# Side-chain replacements in a nanobody against a DUF1127 protein

The target was a DUF1127 domain-containing protein from Rhodobacterales.

Target sequence: MAYTTSIRTAPTLIERLVAFKNDLAERHAKYRVYRTTLNELQTLSDRELADLGLSPSNVKSVAYEAAYKN

Starting nanobody, numbered sequentially along its chain: EVQLVESGGGLVQAGGSLRLSCAASGFIFSSSFMDWYRQAPGKQRVVVASILPSGLELYSNSVKGRFTISRDNAKNTVYLQMNSLKPEDTAVYYCAASDPRRRSYGGGYWGQGTQVTVSS

This is the structural model for those sequences.
């Protein structure tokens, strides 16, 4: 007989702690992407931004979407 | 030494597609802005698209929705997929690289260019 059943159980306390630590690490990585992208966009003049379809007023939101909206 | 070599240009009918490639060497590709510029006869060289080290893609309004820039850091190559081509897209296309720390849009390094001709 070759019967195999996957039983879903609630995560243990240790599994929940590991997931929380990984979530914090992921949040820190996304913030670094946001900050890096924002710094990159801030090297552009207003004219250069306009040539690439941007304005100075939406630079932060563009960086945020690049970092967090995957 | 920095080298940028464009390829993939040619003659294509309006509505057609081309894919440009730019092979890069001599610098840290993954941390550079990579840009495509074009220069039509008698016109100034203008930016078409830029891809940031973070992967953010930026486009001029004239090509948004028709062109796609991408990069492959493993191959040190940047691409420009050009769809729905118009005669107005006829130009020499240049690959460019810049260091984001130097405030140099279209920065310090340029390729030799590849001709794209779109006939009606």
């Amino acid at each position: 007989m070759a019967y195999t059943t996957s039983i879903r159980t609630a995560p243990t306390l240790i599994e929940r702690l590991v997931a929380f630590k990984n979530d914090l690490a992921e949040r820190h990585a996304k913030y670094r992407v946001y900050r890096t992208t924002l710094n990159e966009l801030q090297t552009l003049s207003d004219r250069e931004l306009a040539d690439l379809g941007l304005s100075p007023s939406n630079v932060k939101s563009v960086a945020y979407e690049a970092a967090y909206k995957n | 030494e920095v080298q940028l070599v464009e390829s993939g240009g040619g003659l294509v009918q309006a509505g057609g597609s081309l894919r440009l490639s730019c092979a890069a060497s001599g610098f840290i590709f993954s941390s550079s802005f990579m840009d495509w510029y074009r220069q039509a006869p008698g016109k100034q060289r203008v930016v078409v698209a830029s891809i940031l080290p973070s992967g953010l893609e930026l486009y001029s309004n004239s090509v948004k929705g028709r062109f796609t820039i991408s990069r492959d850091n493993a191959k040190n190559t940047v691409y420009l997929q050009m769809n729905s081509l118009k005669p107005e897209d006829t130009a020499v296309y240049y690959c460019a690289a810049s260091d984001p720390r130097r405030r140099s849009y279209g920065g310090g390094y340029w390729g030799q260019g590849t001709q794209v001709t779109v006939s009606s």

All structures and binding effects described here were predicted by computation, and none was measured experimentally.

## Design 1: Leu56Ile, Leu58Phe and Arg103Leu

In the binder's CDR2, Leu56, which touched target Thr37, Leu41, Val62 and Ala66, became isoleucine, and Leu58, which lay against target Leu52 and Leu54, became phenylalanine. In CDR3, Arg103, beside target Thr43, became leucine. The predicted interface was far worse than that of the starting nanobody, which remained the running best. No reliable binding geometry emerged. Reshaping the two leucines may have spoiled their hydrophobic fit, but the three effects could not be separated.

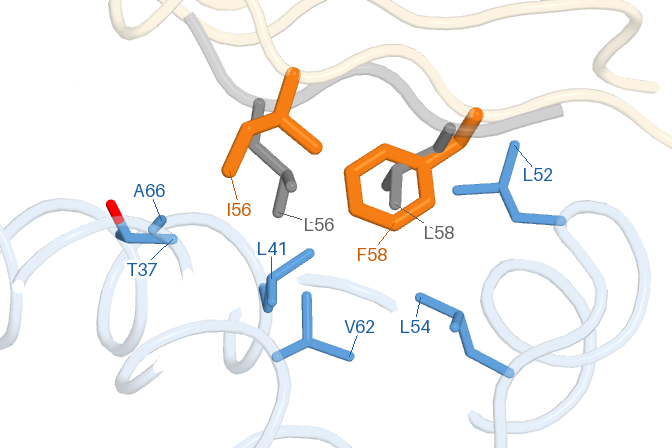
Leu58Phe and Leu56Ile, with old side chains in gray, new ones in orange, and target Thr37, Leu41, Leu52, Leu54, Val62 and Ala66 in blue. Each close-up shows one of several predicted models, with close polar atoms joined by dashes; the text counts only contacts that most of the models share.

## Design 2: Ser54His

Histidine replaced CDR2 Ser54, which hydrogen-bonded to target Thr37 and Glu40. Given this replacement, the nanobody was expected to bind worse, so serine stayed. The new contacts were uncertain, but an imidazole ring probably could not reproduce the close bonds of a small hydroxyl.

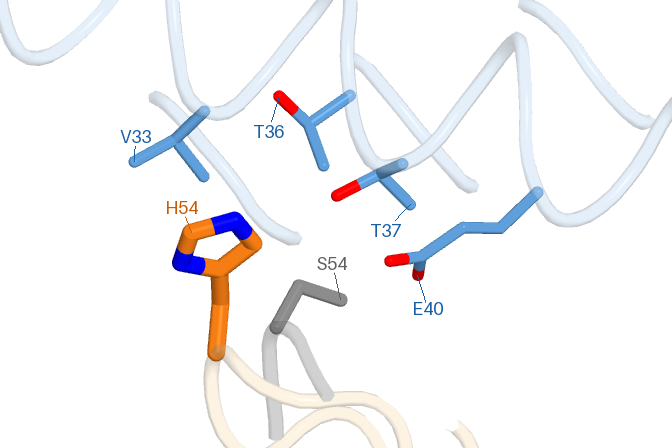
Ser54His with target Val33, Thr36, Thr37 and Glu40.

## Design 3: Leu58Ile

Binder Leu58, resting on target Leu52 and Leu54, alone became isoleucine. Against the running best, this was predicted to leave a far poorer binder, and it was dropped. The complex could not be modelled with confidence. Because the two side chains are similarly hydrophobic isomers, shape seemed to matter: branching nearer the backbone may have disrupted the packing.

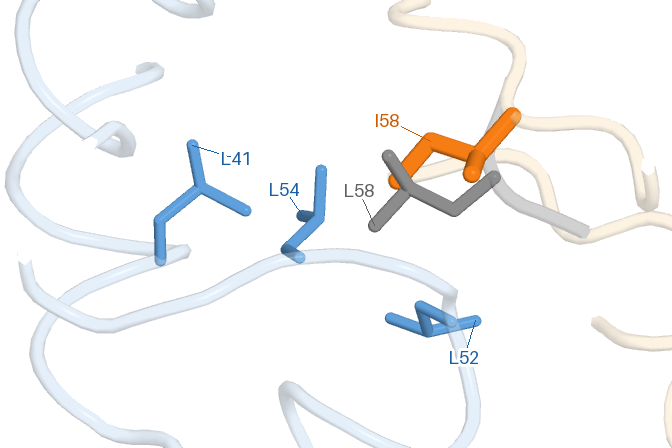
Leu58Ile with target Leu41, Leu52 and Leu54.

## Design 4: Pro100Gln and Ser104Arg

In CDR3, glutamine replaced Pro100, which grazed target Glu40 and Thr43, and arginine replaced Ser104, which had no lasting contact. The pair tightened the predicted hold on the target, and this design became the running best. Binder Gln100 packed against target Thr43, Arg104 found no regular partner, and binder Tyr105 lost its contact with target Glu48. Glutamine's reach or a loop freed from proline may have helped, although neither replacement was tested alone.

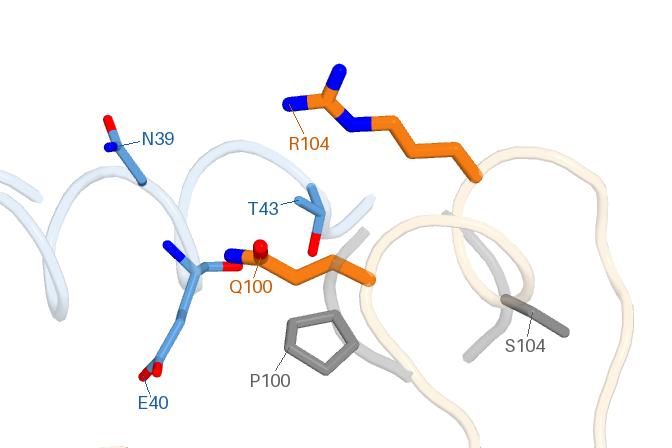
Pro100Gln and Ser104Arg with target Asn39, Glu40 and Thr43.

## Design 5: Ser50Trp, Ser54Tyr and Tyr59Leu

In CDR2, Ser50, against target Leu52, became tryptophan; Ser54, bonded to target Thr37 and Glu40, became tyrosine; and Tyr59, which brushed target Leu52 and Gly53, became leucine. The resulting binder was predicted to grip far less firmly and was set aside. Its placement was unresolved. Two large rings where serines had sat plausibly crowded the interface.

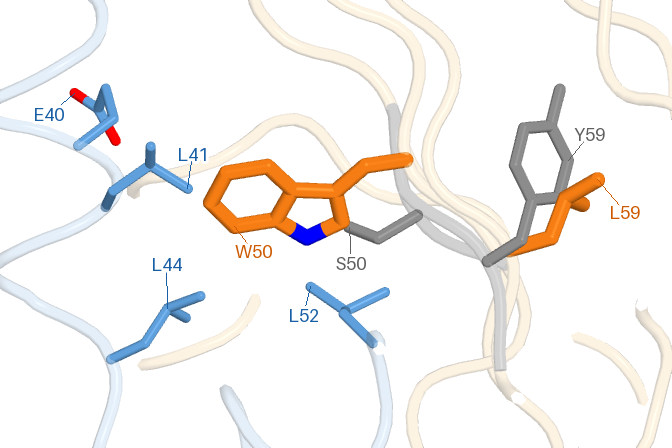
Ser50Trp and Tyr59Leu with target Glu40, Leu41, Leu44 and Leu52.

## Design 6: Ser31Asp

Aspartate replaced CDR1 Ser31, which made no consistent contact with the target. The modelled interface was about as stable as before, and the running best stood. Aspartate also stayed unengaged, presumably leaving its charge with little to act on.

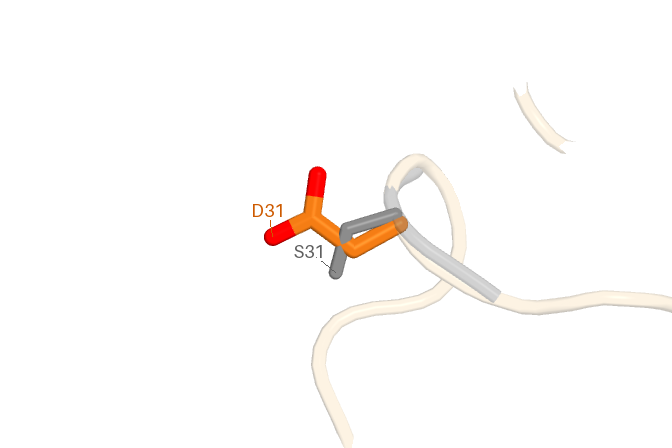
Ser31Asp, with no target residue close enough to draw.

## Design 7: Ser54Asp and Arg104Tyr

Binder Ser54, the hydrogen-bond partner of target Thr37 and Glu40, became aspartate, while binder Arg104, without a steady partner, became tyrosine. The computed interface was far worse than that of the running best, and neither replacement was kept. No dependable pose was found. Aspartate cannot donate serine's side-chain hydrogen bond and would likely repel target Glu40, though the tyrosine may also have contributed.

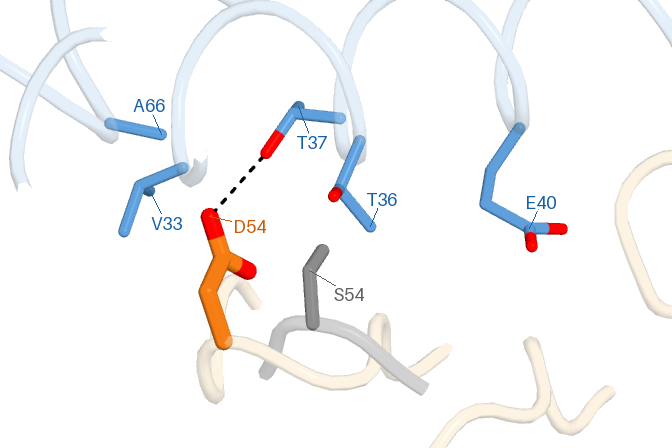
Ser54Asp with target Val33, Thr36, Thr37, Glu40 and Ala66.

## Design 8: Leu56Trp and Arg103Tyr

Tryptophan replaced binder Leu56, which contacted target Thr37, Leu41 and Val62. Tyrosine replaced binder Arg103, which in the running best touched target Leu44 and formed a salt bridge with target Glu48. With both, the nanobody was expected to bind far worse, and it was discarded. Its contacts could not be assigned. Excess bulk at position 56, loss of the charge pair, or both could have been responsible.

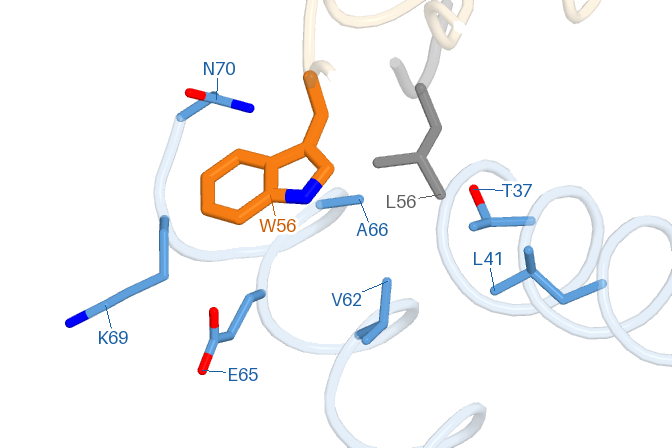
Leu56Trp with target Thr37, Leu41, Val62, Glu65, Ala66, Lys69 and Asn70.

## Design 9: Ser54Asn, Leu58Asp and Arg103Gln

Binder Ser54, bonded to target Thr37 and Glu40, became asparagine. Binder Leu58, on target Leu52 and Leu54, became aspartate, and binder Arg103, which met target Leu44 and Glu48, became glutamine. Together they were predicted to make a much poorer binder and were not carried forward. No convincing complex emerged. Each carried a plausible cost: altered hydrogen-bond geometry, a charge against leucines and a missing salt bridge.

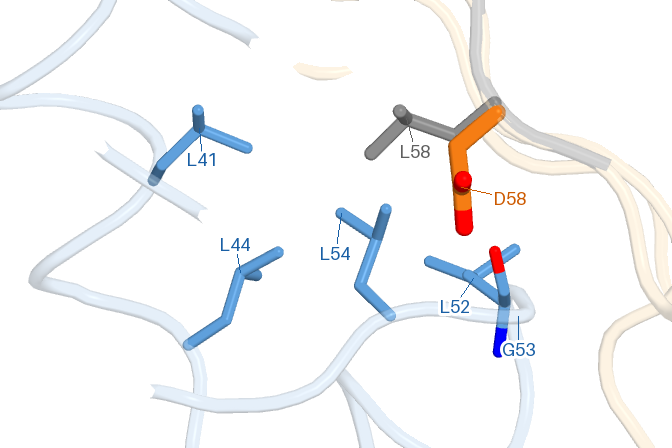
Leu58Asp laid onto the earlier design's pose, with target Leu41, Leu44, Leu52, Gly53 and Leu54.

## Design 10: Phe33Tyr

CDR1 Phe33, which leaned on target Glu40, became tyrosine. The predicted hold remained about as it was, so the running best did not change. Tyrosine hydrogen-bonded to the backbone of target Glu40 and packed against target Glu40, Thr43 and Leu44. The new bond may only have repaid the cost of stripping water from the hydroxyl.

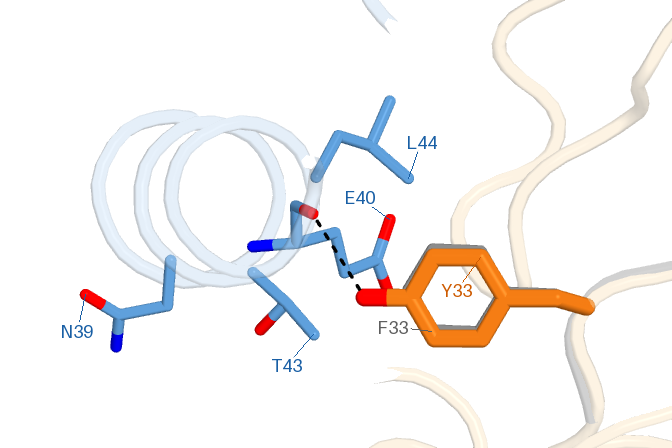
Phe33Tyr with target Asn39, Glu40, Thr43 and Leu44.

## Design 11: Phe33His and Leu58Arg

Histidine replaced binder Phe33, next to target Glu40, and arginine replaced binder Leu58, next to target Leu52 and Leu54. This yielded a binder with a far weaker predicted grip, which was not retained. It could not be placed reliably. A charge on the hydrophobic patch was a likely liability, consistent with the sensitivity of position 58, but histidine's share was unknown.

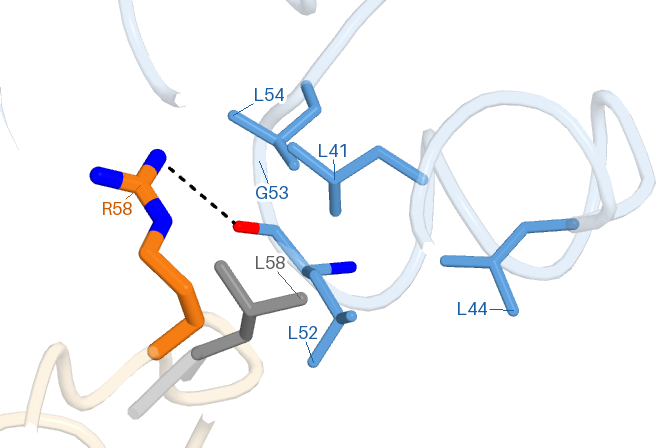
Leu58Arg with target Leu41, Leu44, Leu52, Gly53 and Leu54.

## Design 12: Leu52Asp and Tyr59Asn

The binder's own Leu52, in CDR2 against target Glu40 and Leu41, became aspartate. Binder Tyr59, in marginal contact with target Leu52 and Gly53, became asparagine. The modelled interface was far less stable, and both were dropped. Without a trustworthy pose the cause remained conjectural, but aspartate would have traded nonpolar packing for a negative charge beside target Glu40.

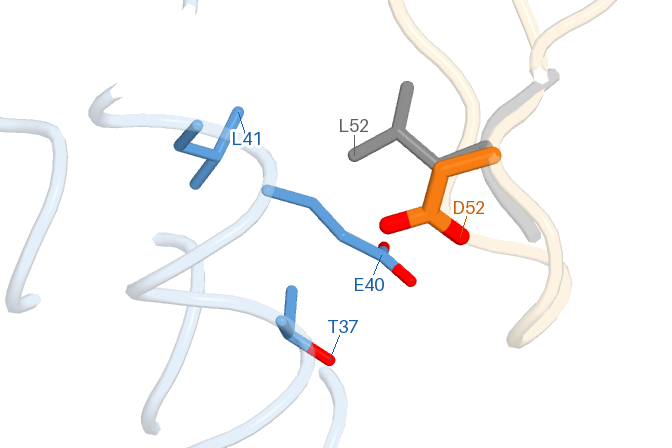
Binder Leu52Asp laid onto the earlier design's pose, with target Thr37, Glu40 and Leu41.

## Design 13: Arg101Glu

CDR3 Arg101, which had no persistent target contact, became glutamate. The predicted interface roughly equalled that of the running best, which kept its arginine. Glutamate likewise found no partner, suggesting that the charge reversal lay outside the binding surface.

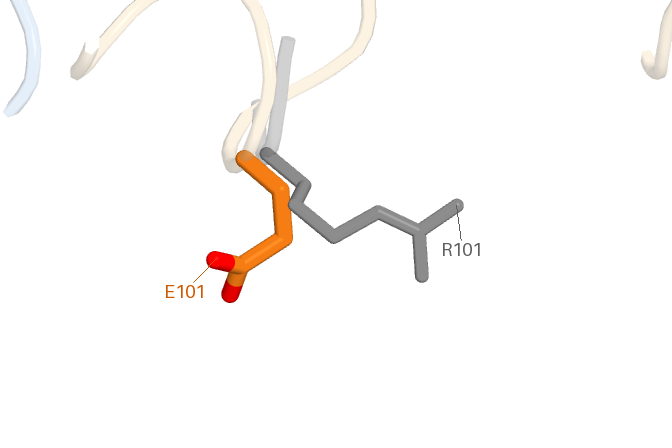
Arg101Glu, with no target residue near enough to show.

## Design 14: Phe33Lys

Lysine replaced binder Phe33, whose ring lay on target Glu40. Given lysine, the nanobody was expected to bind worse, and phenylalanine stayed. Lysine touched target Leu44 instead, forming no salt bridge with Glu40, and binder Gln100 lost its packing against target Thr43. The site appeared to prefer a broad ring to a flexible, charged chain.

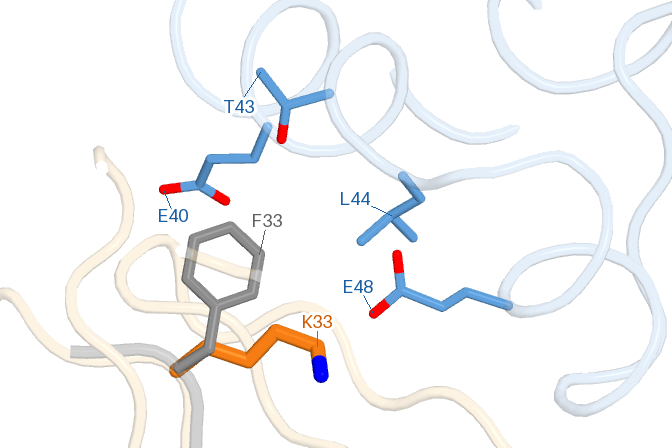
Phe33Lys with target Glu40, Thr43, Leu44 and Glu48.

## Design 15: Gly107Leu

CDR3 Gly107, which did not regularly touch the target, became leucine. This was predicted to make a better binder, and it became the running best. Leucine made no steady contact either, but binder Gln100 gained hydrogen bonds to target Thr43 and the backbone of target Asn39. Replacing a flexible glycine may have steadied the loop and so positioned the glutamine.

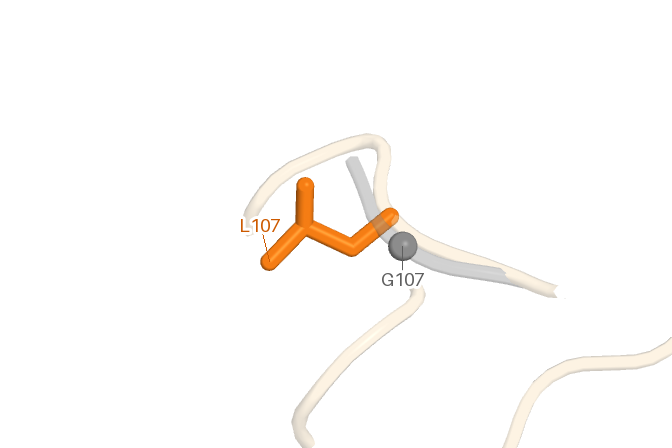
Gly107Leu, with no target residue close enough to draw.

## Design 16: Ile28Thr, Phe33Tyr and Gln100Gly

In CDR1, Ile28, without a stable contact, became threonine, and Phe33, now against target Glu40, Thr43 and Leu44, became tyrosine. Binder Gln100, bonded to target Asn39 and Thr43, became glycine. These replacements loosened the predicted hold and were not adopted. Tyrosine again bonded to the backbone of target Glu40, whereas glycine scarcely reached target Thr43. Since tyrosine alone had been neutral, losing glutamine's bonds was the likeliest cause, though it was not isolated.

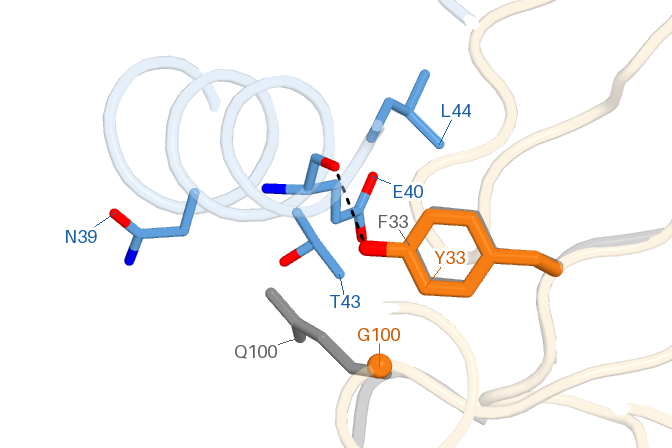
Phe33Tyr and Gln100Gly with target Asn39, Glu40, Thr43 and Leu44.

## Design 17: Ser31Asp, Phe33Tyr and Glu57Pro

Binder Phe33, on target Glu40, Thr43 and Leu44, became tyrosine, while CDR1 Ser31 and CDR2 Glu57, neither in steady contact, became aspartate and proline. The resulting binder was predicted to grip more firmly and became the running best. Tyrosine kept the ring's packing and added its bond to the backbone of target Glu40, while the other two remained unengaged. Binder Leu56 lost contact with target Val62, and binder Gln100 lost its bond to target Asn39.

These contacts did not readily explain the gain. Proline may have stiffened CDR2, but it was never tested alone, and its companions had been individually neutral only in an earlier background.

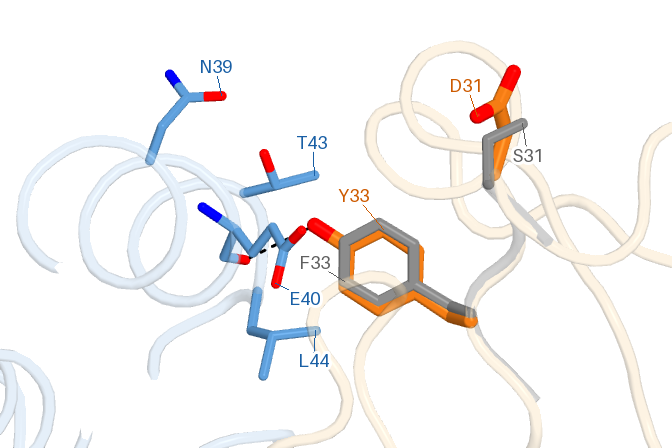
Phe33Tyr and Ser31Asp with target Asn39, Glu40, Thr43 and Leu44.

## The accumulated replacements

Design 17 was the best overall, carrying Ser31Asp, Phe33Tyr, Glu57Pro, Pro100Gln, Ser104Arg and Gly107Leu. Its interface was modelled with confidence, and it was predicted to bind far better than the starting nanobody.

Final sequence: EVQLVESGGGLVQAGGSLRLSCAASGFIFSDSYMDWYRQAPGKQRVVVASILPSGLPLYSNSVKGRFTISRDNAKNTVYLQMNSLKPEDTAVYYCAASDQRRRRYGLGYWGQGTQVTVSS

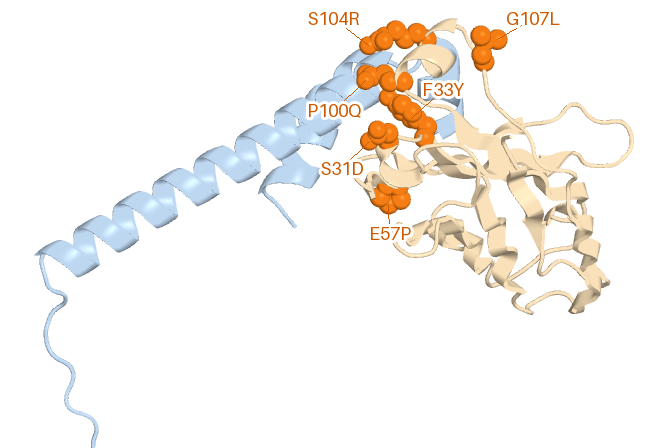
The whole final complex, with the target in pale blue, the binder in pale orange and side chains that differ from the start as orange spheres.

The predictions favored a binder that kept its hydrophobic CDR2 surface: Leu52 against target Glu40 and Leu41, Leu56 against target Thr37 and Leu41, and Leu58 against target Leu52 and Leu54. At position 58 even isoleucine was very costly. Binder Val47 and Ser50 added packing around target Leu52, although Val47 was never varied, and binder positions 50, 52 and 56 were changed only alongside others.

Around that surface, the predictions favored a small hydrogen-bonding serine at binder position 54 and phenylalanine or tyrosine at 33, both facing target Glu40. In CDR3 they favored glutamine at 100 for target Thr43 and arginine at 103 for target Glu48, on the weaker evidence of combined replacements. Residues that might restrain the loops, binder Leu107 and possibly Pro57, were also favored despite making no steady contact. The changes to avoid, by these predictions, were bulk or charge in place of the contacting CDR2 serines and leucines, lysine at 33, and probably removal of the polar groups at 100 and 103.